Replacements in a nanobody designed against a putative HTH-type transcriptional regulator

The target was a putative HTH-type transcriptional regulator from Actinomadura macrotermitis.

Target sequence, possibly a single domain: MVGVQDPAERLGFLLWHLSQAFNIRAEHALAPLDLTLAQNSALMVLSAHPGASGAELARRCAVTAPAMGRAVDGLVKRGLVERSPRPGSRRIIGLWITSSGVALAERAQELLESIETEILGGFSPAEREEVRRYMVRLVVGAGVYSLT

Starting nanobody, numbered sequentially like the target: QVQLQESGGGTVQPGGSLKLSCSAAPELTSDRYVFGWFRQAPGQEREFVAGIGWSKYFTYYADSVKGRFTISRDNAMNAVYLQMNSVKAEDTAVYYCAARPRTSKRRVDEYYDYWGQGTQVTVSS

Backbone model:
């Protein structure tokens, strides 16, 4: 094959494999909590944005509205999220995290932080901050992440 | 029996600061309970002010106080605090500390199970 490059020199290859490695570990870590990655993302977004609509939640979690609807249905059945009319616009259904939802999100956050610590185990504190800064710039530049 | 006890209320000038404290009984441990602050002005319904989960990183605020008030906790002291900055006349109320089980399936801004006696905060010159 002519022009084959070392895969480790290609940013796209590195991003793909790092993302897959993180997601696999995250799924395993959250499985004992019966919590999918989409559901965990929803809990985190609703912690910051109480009363968000299903559409707002789907956009912030970067999933389709039907997929978010199914994820939220599971959270509501478990008492982790509540649907109710939004104040000031009774025709729009808002989503609110419950105390049980916060408790589960706190546990999930601890498990995911352990994965991050493992991945960064060979880095100094200064190197970790540098990685964080460049990763934020990449995510913003790709247009797939909201920092607010 | 007193399960939650507030302190630190008083009179403060507009734009000033005040810190409220809540001491929780030993059985209301932070690993089993979440805490919040509510307030009630005369002739008004009791309203949610701020809440905090077991982790200090999970905090919630009513829109009317966001950016001015900060809730925090000290798990070793089993205590919860409300730092009130840039206070306004509208903040005049009796402030209540409240707790509910972490297993509760109610919204973080709804009904709590345990309540303190309240501490008066008055914003006036």
């Amino acid at each position: 094959m002519v022009g084959v490059q070392d895969p480790a020199e290609r940013l796209g290859f590195l991003l793909w494999h790092l993302s897959q490695a993180f997601n696999i570990r995250a799924e395993h870590a959250l499985a004992p909590l019966d919590l999918t990655l989409a559901q965990n993302s929803a809990l985190m977004v609703l912690s910051a944005h109480p009363g968000a609509s299903g559409a707002e939640l789907a956009r912030r979690c970067a999933v389709t509205a039907p997929a978010m609807g199914r994820a939220v249905d599971g959270l509501v059945k478990r008492g982790l999220v509540e649907r109710s009319p939004r104040p000031g616009s009774r025709r729009i259904i808002g989503l609110w995290i419950t105390s049980s939802g916060v408790a589960l999100a706190e546990r999930a956050q601890e498990l995911l932080e352990s994965i991050e610590t493992e991945i960064l185990g060979g880095f100094s504190p200064a190197e970790r901050e540098e990685v964080r800064r460049y990763m934020v710039r990449l995510v913003v530049g790709a247009g797939v992440y909201s920092l607010t | 029996q007193v399960q939650l006890q507030e302190s630190g209320g008083g009179t403060v000038q507009p734009g000033g600061s005040l810190k409220l404290s809540c001491s929780a009984a030993p059985e209301l441990t932070s690993d089993r309970y979440v805490f919040g602050w509510f307030r009630q002005a005369p002739g008004q319904e009791r309203e949610f002010v701020a809440g905090i989960g077991w982790s200090k990183y999970f905090t919630y605020y009513a829109d009317s106080v966001k950016g001015r008030f900060t809730i925090s906790r000290d798990n070793a002291m089993n205590a919860v605090y409300l730092q009130m900055n840039s206070v306004k006349a509208e903040d005049t109320a009796v402030y209540y500390c409240a707790a509910r089980p972490r297993t509760s399936k109610r919204r973080v801004d709804e009904y709590y199970d345990y309540w303190g006696q309240g501490t008066q905060v008055t914003v006036s010159s």

All structures were computed, and every binding outcome is a prediction drawn from them, not a measurement.

The first mutant changed the binder's serine 30 to alanine and lysine 105 to arginine, and in the model this appeared to impair binding. Ser30 in CDR1 had made no lasting contact, while Lys105 in CDR3 had rested against the target's Gly79. The mutant could not be placed reliably on the target, and the old contacts did not explain why such mild replacements were costly. The starting design remained the current lead.

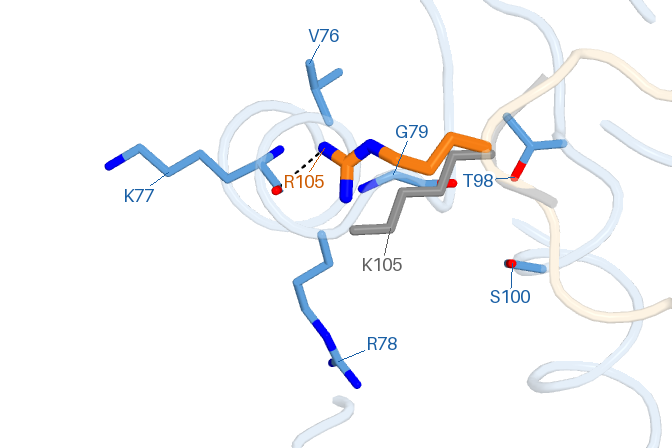
Lysine 105 to arginine near target Lys77, Arg78 and Gly79, with the old side chain gray, the new one orange and target residues blue. These views use one predicted model apiece and draw its polar contacts as dashes; the text goes by what most predictions agree on, which may be fewer bonds.

Given serine 55 to glycine, arginine 102 to phenylalanine and serine 104 to isoleucine, the next mutant was expected to fall far short of the current lead. Ser55 in CDR2 had been hydrogen-bonded to the target's Glu106. In CDR3, Arg102 had formed a salt bridge with that same glutamate, and both Arg102 and Ser104 had made backbone hydrogen bonds with the target's Ser100. No dependable pose emerged. Hydrophobic side chains probably suited this polar patch poorly, though no replacement could be singled out.

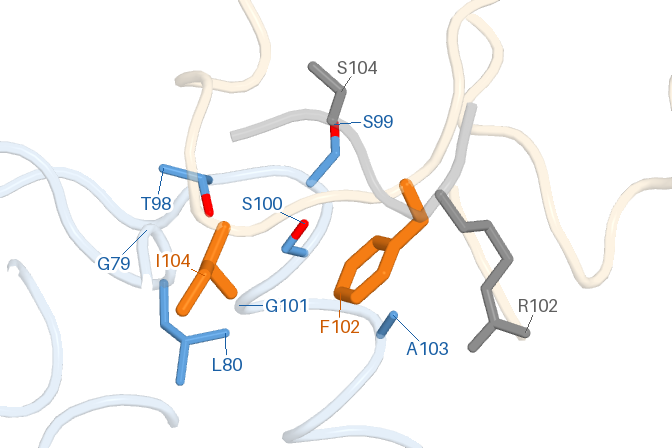
Arginine 102 to phenylalanine and serine 104 to isoleucine, overlaid on the earlier pose, near target Ser99, Ser100 and Ala103.

Changing tyrosine 60 to tryptophan and valine 108 to tryptophan made the binder stick far less tightly, as modeled. Tyr60 in CDR2 had lain against the target's Ser47 and Val102. Val108 in CDR3 had paired its backbone with the target's Ile97, a strand residue, and touched Thr98. The mutant's placement was uncertain, perhaps because one or both sites lacked room for an indole ring.

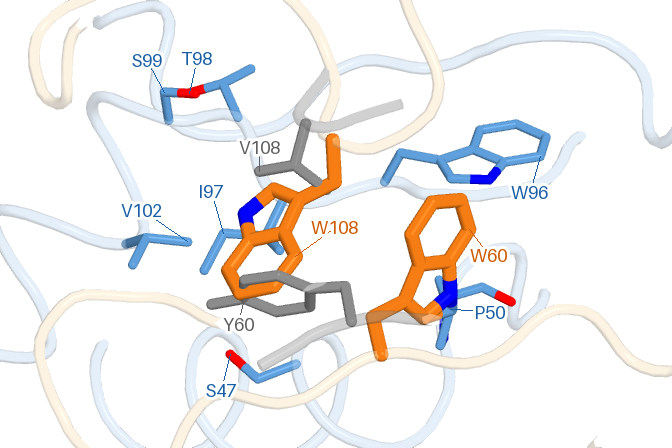
Tyrosine 60 to tryptophan and valine 108 to tryptophan near target Ser47, Ile97, Thr98 and Val102.

For serine 55 to tyrosine, serine 104 to tyrosine and arginine 107 to lysine, the predicted call was far worse. Both serines had sat close enough to the target for backbone hydrogen bonding, where large rings might intrude. Arg107 in CDR3 had lain across the target's Glu82 and Trp96 and hydrogen-bonded to Ser84. Lysine retains the charge but lacks the flat guanidinium group that suits such a surface. Without a trustworthy pose, these explanations remained conjectures.

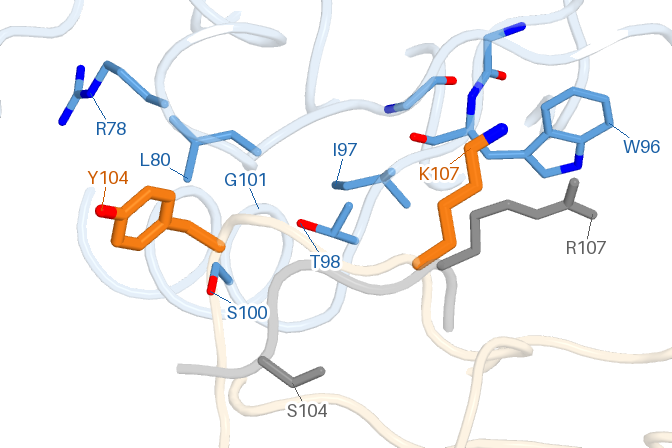
Serine 104 to tyrosine and arginine 107 to lysine, overlaid on the earlier pose, near target Glu82, Trp96 and Ser100.

The mutant with glycine 53 to histidine, proline 101 to asparagine and glutamate 110 to asparagine lost predicted affinity. Locally the changes looked favorable. Gly53 in CDR2 had only grazed the target's Val102 and Glu106, whereas His53 pressed against both and hydrogen-bonded to the glutamate. In CDR3, Asn110 removed a negative charge near the target's Glu82, and Asn101 brushed its Ser99 as the proline had. However, the binder's Trp54 lost its backbone hydrogen bond to Glu106, and Thr103 and Ser104 lost backbone hydrogen bonds to the target's Ser100. The added bulk or the loss of proline's rigidity may have shifted the loops. The starting design was still the current lead.

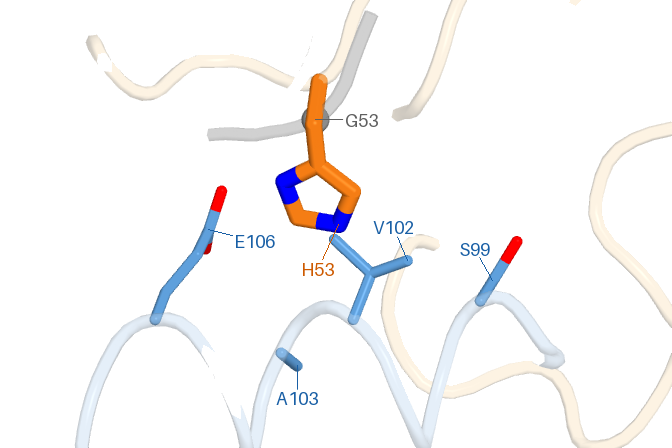
Glycine 53 to histidine near target Val102, Ala103 and Glu106.

Tryptophan 54 to arginine was modeled together with lysine 105 to arginine, and the pair appeared to enhance binding. Arg54 in CDR2 kept the backbone hydrogen bond to the target's Glu106, Arg105 still rested on its Gly79, and the binder's Thr103 lost a backbone hydrogen bond to target Ser100. These contacts did not account for the gain, although a positive charge near the acidic face of the target's helix plausibly helped. Arg105 had also been present in the first mutant, so its effect seemed to depend on, or be outweighed by, the accompanying replacement. This mutant became the current lead.

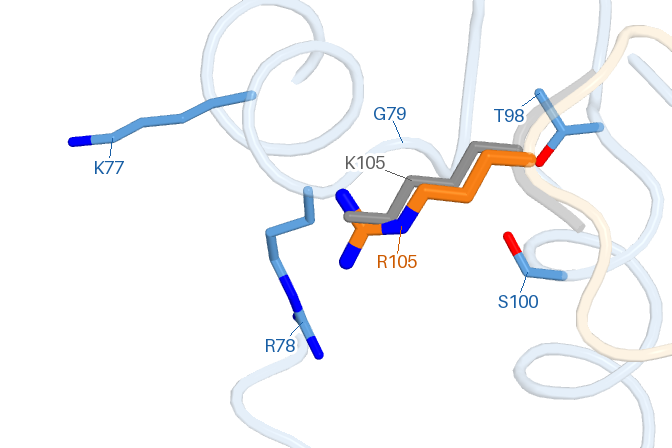
Lysine 105 to arginine near target Lys77, Arg78 and Gly79.

With arginine 100 to proline and arginine 102 to leucine, the binder was expected to fall well below the current lead. These CDR3 arginines had supplied a hydrogen bond to the target's Ser99 and the salt bridge to its Glu106, respectively. Neither new side chain could do the same, and proline may also have distorted the loop. The model found no convincing bound position.

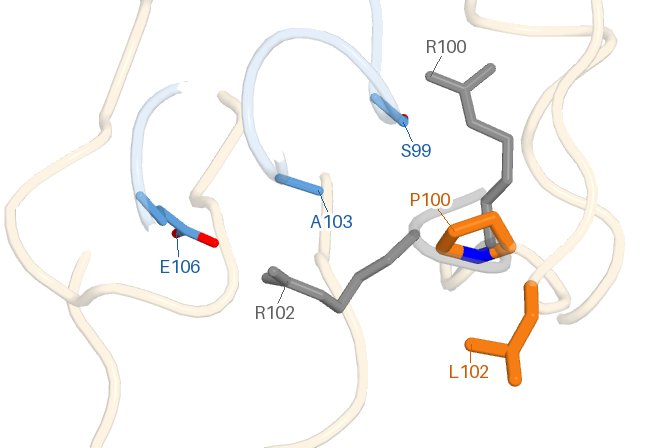
Arginine 100 to proline and arginine 102 to leucine, overlaid on the earlier pose, near target Ser99, Ala103 and Glu106.

Together, threonine 29 to serine, valine 34 to phenylalanine and arginine 100 to lysine were predicted to make the binder stick more tightly. In CDR1, position 29 stayed clear of the target, but Phe34 reached the target's Val102, whereas the valine had only skimmed Ser99. Lys100 gave up the arginine's hydrogen bond to that serine. Elsewhere, the binder's Tyr60 gained a hydrogen bond to target Ser47 and contact with Ile97, and its Arg106 gained a salt bridge to target Glu82. Better filling around the hydrophobic Val102 may have seated the whole interface more closely, but no replacement was tested alone. All three were carried forward in the new current lead.

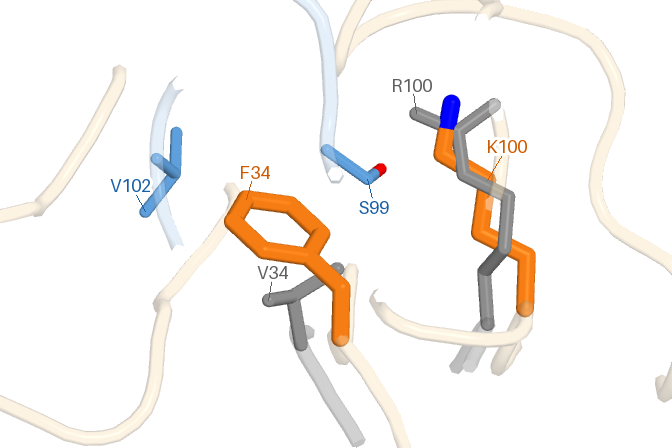
Valine 34 to phenylalanine and arginine 100 to lysine near target Ser99 and Val102.

Phenylalanine 58 to proline with arginine 105 to tryptophan drew a prediction of much worse binding. Phe58 in CDR2 had covered a broad helical patch formed by the target's Met44, Val102, Ala105, Glu106 and Gln109. In the current lead, Arg105 had also hydrogen-bonded to the backbone of the target's Lys77 and Arg78. Proline could hardly cover that patch, and tryptophan was unlikely to reproduce those bonds. The resulting pose was too uncertain to interpret.

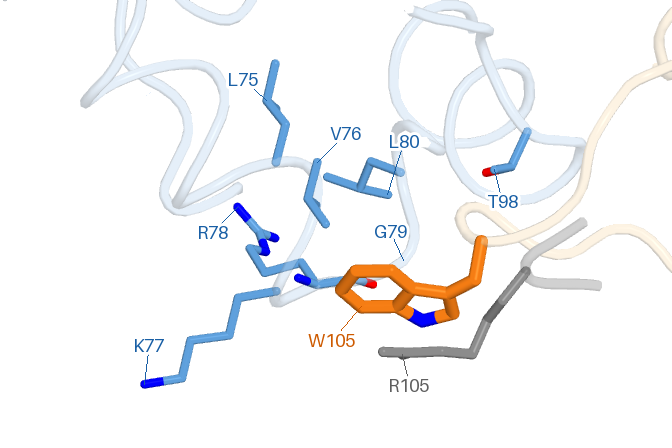
Arginine 105 to tryptophan, overlaid on the earlier pose, near target Lys77, Arg78 and Gly79.

The mutant carrying arginine 54 to tyrosine and valine 108 to leucine lost affinity in the prediction. Arg54 formed a salt bridge with the target's Glu110 in the current lead, and Tyr54 kept only the backbone hydrogen bond to Glu106. Leu108 extended its reach to the target's Ser99 and Val102 but lost the backbone pairing with Ile97, from which the binder's Tyr60 also withdrew. The extra hydrophobic contact apparently did not repay the lost interactions.

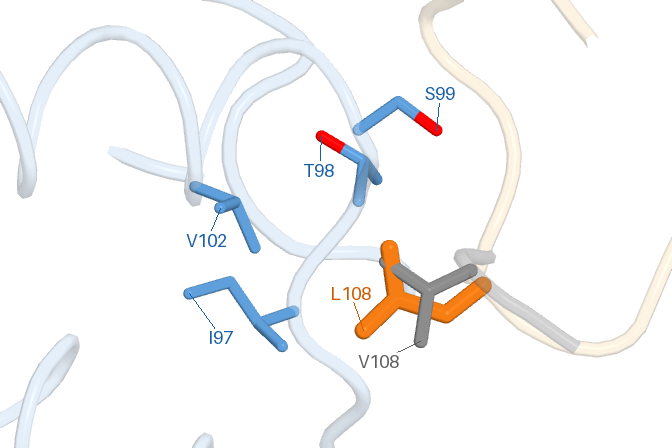
Valine 108 to leucine near target Ile97, Thr98, Ser99 and Val102.

Arginine 102 to leucine was next modeled with serine 104 to aspartate, and binding appeared to be impaired. Both positions retained their backbone hydrogen bonds with the target's Ser100. Leu102, however, lost the contact with target Ala103 and the salt bridge to Glu106, and the bridge from the binder's Arg106 to target Glu82 also disappeared. Trading a positive charge for a negative one probably disfavored binding at this acidic site. The pose survived with Leu102, hinting that Pro100 had contributed to the larger loss seen earlier.

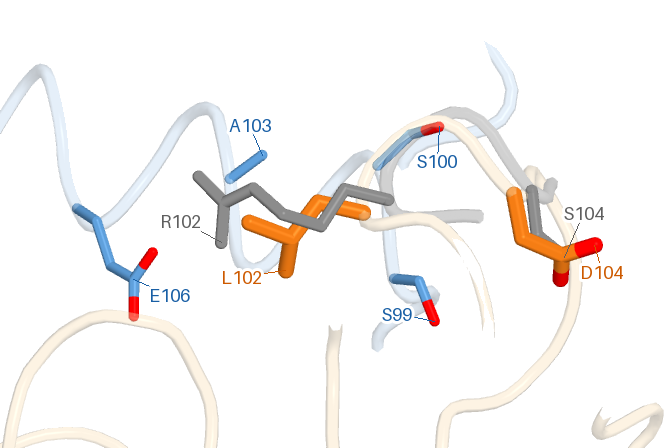
Arginine 102 to leucine and serine 104 to aspartate near target Ser100, Ala103 and Glu106.

Given arginine 102 to proline and arginine 105 to lysine, the mutant was expected to trail the current lead. Pro102 kept a backbone hydrogen bond to the target's Ser100 but lost Ala103 and the Glu106 salt bridge. Lys105 still touched target Gly79 but no longer bonded to the backbone of Lys77 and Arg78, suggesting that arginine's reach and hydrogen-bond donors mattered beyond its charge. The binder's Arg54 also lost its bridge to target Glu110.

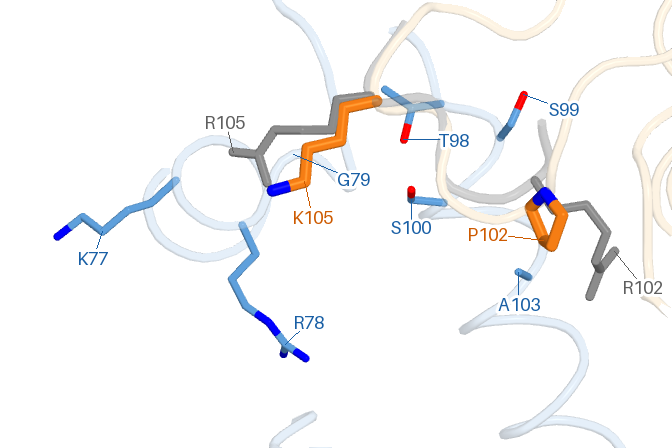
Arginine 102 to proline and arginine 105 to lysine near target Lys77, Arg78, Ser100 and Ala103.

Changing arginine 32 to lysine and arginine 106 to glycine loosened the binder's modeled hold. Position 32 in CDR1 had no persistent contact either way. Gly106 in CDR3 preserved the backbone pairing with the target's Ser99 but could not form the salt bridge to Glu82. The neighboring Arg107 lost a backbone hydrogen bond to that glutamate, and Val108 lost contact with target Thr98, so glycine may have slackened the whole segment.

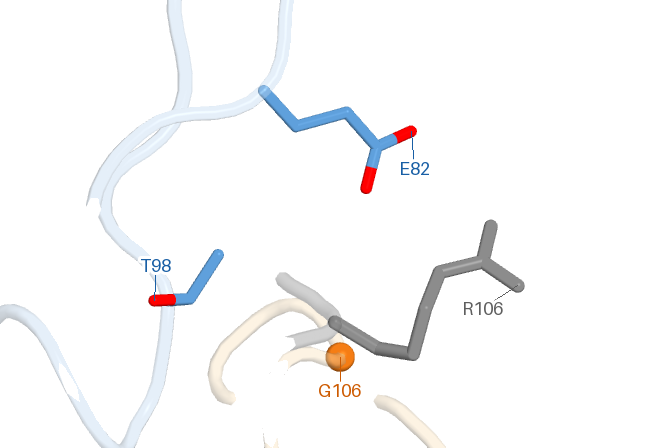
Arginine 106 to glycine near target Glu82 and Thr98.

For lysine 100 to leucine with serine 104 to arginine, the computed verdict was far worse. Lys100 had been only marginally in contact with the target's Ser99, whereas Ser104 had been closely bonded to its Ser100. The mutant could not be positioned with confidence. Isoleucine, tyrosine and arginine at position 104 had each accompanied a large loss, while the smaller aspartate had left the pose intact. This suggested limited room, although other replacements were always present.

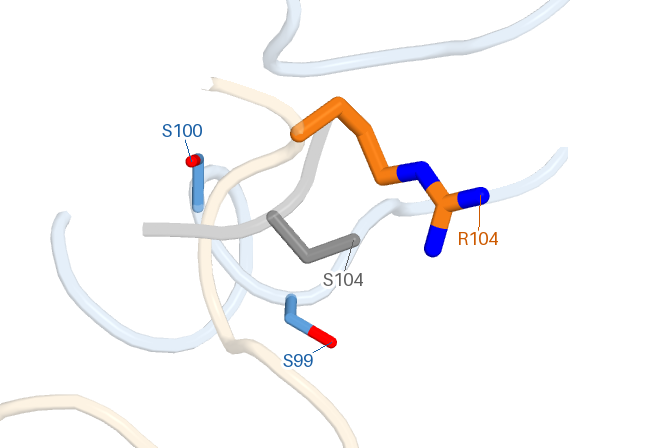
Serine 104 to arginine, overlaid on the earlier pose, near target Ser99 and Ser100.

The mutant with phenylalanine 34 to leucine and serine 55 to alanine roughly kept its predicted affinity. Leu34 leaned on the target's Ser99 instead of Val102. Ala55 retained the backbone hydrogen bond to target Glu106 but no longer nestled against it, and the binder's Tyr60 lost its hydrogen bond to Ser47 and contact with Ile97. These interactions therefore seemed dispensable or were somehow offset. The current lead was retained.

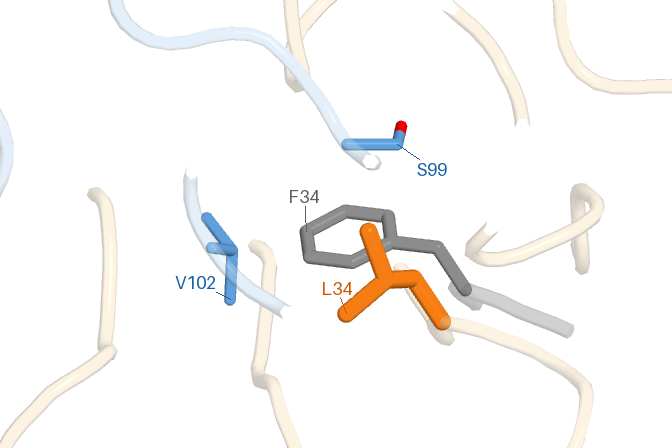
Phenylalanine 34 to leucine near target Ser99 and Val102.

Arginine 54 to tyrosine, tyrosine 60 to lysine and arginine 105 to tyrosine were modeled together and appeared to impair binding severely. The replacements removed the charge that paired with the target's Glu110, the ring that lay against its Ser47, Ile97 and Val102, and the guanidinium that bonded to the backbone of Lys77 and Arg78. No reliable complex was obtained, plausibly because several separate anchors were weakened at once.

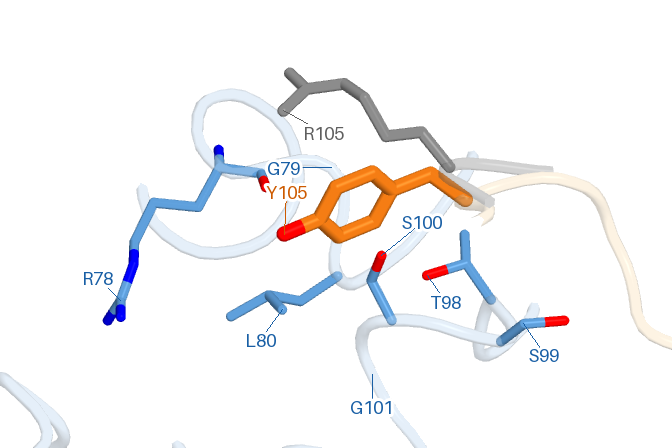
Arginine 105 to tyrosine, overlaid on the earlier pose, near target Arg78, Gly79 and Thr98.

The best design overall combined threonine 29 to serine, valine 34 to phenylalanine, tryptophan 54 to arginine, arginine 100 to lysine and lysine 105 to arginine. It was predicted to bind far better than the starting design, with moderate confidence in the modeled interface.

Final sequence: QVQLQESGGGTVQPGGSLKLSCSAAPELSSDRYFFGWFRQAPGQEREFVAGIGRSKYFTYYADSVKGRFTISRDNAMNAVYLQMNSVKAEDTAVYYCAAKPRTSRRRVDEYYDYWGQGTQVTVSS

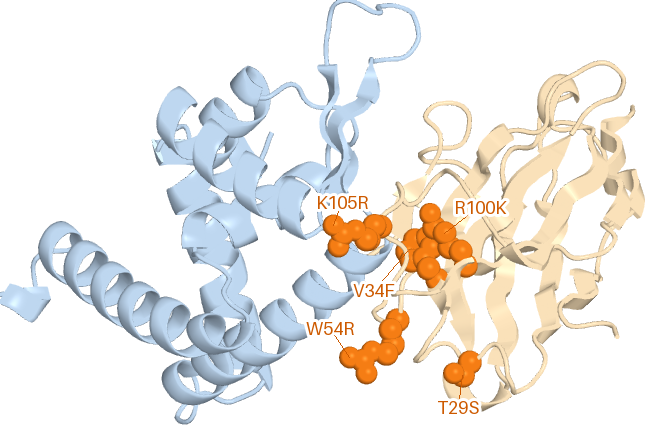
The whole final complex, with the target pale blue, the binder pale orange and side chains that differ from the start as orange spheres.

The predictions favored a binder that met this target's acidic residues with arginines: binder position 54 to target Glu110, position 102 to Glu106 and position 106 to Glu82. Arginine was also preferred at position 105, against the backbone of target Lys77 and Arg78, and was retained at 107, across Glu82, Ser84 and Trp96. The binder's Phe58 and Tyr60 covered the surface around the target's Val102, while position 34 accepted phenylalanine or leucine. Compact side chains appeared to suit the sites of backbone hydrogen bonding, namely serine or alanine at 55, serine at 104 and valine at 108. Because replacements always came in combination, these preferences were inferences. On that basis, the predictions argued against bulk at those compact sites, proline at 58, 100 or 102, loss of the interface arginines, and any new contact that displaced CDR3 from the target's backbone between Ile97 and Ser100.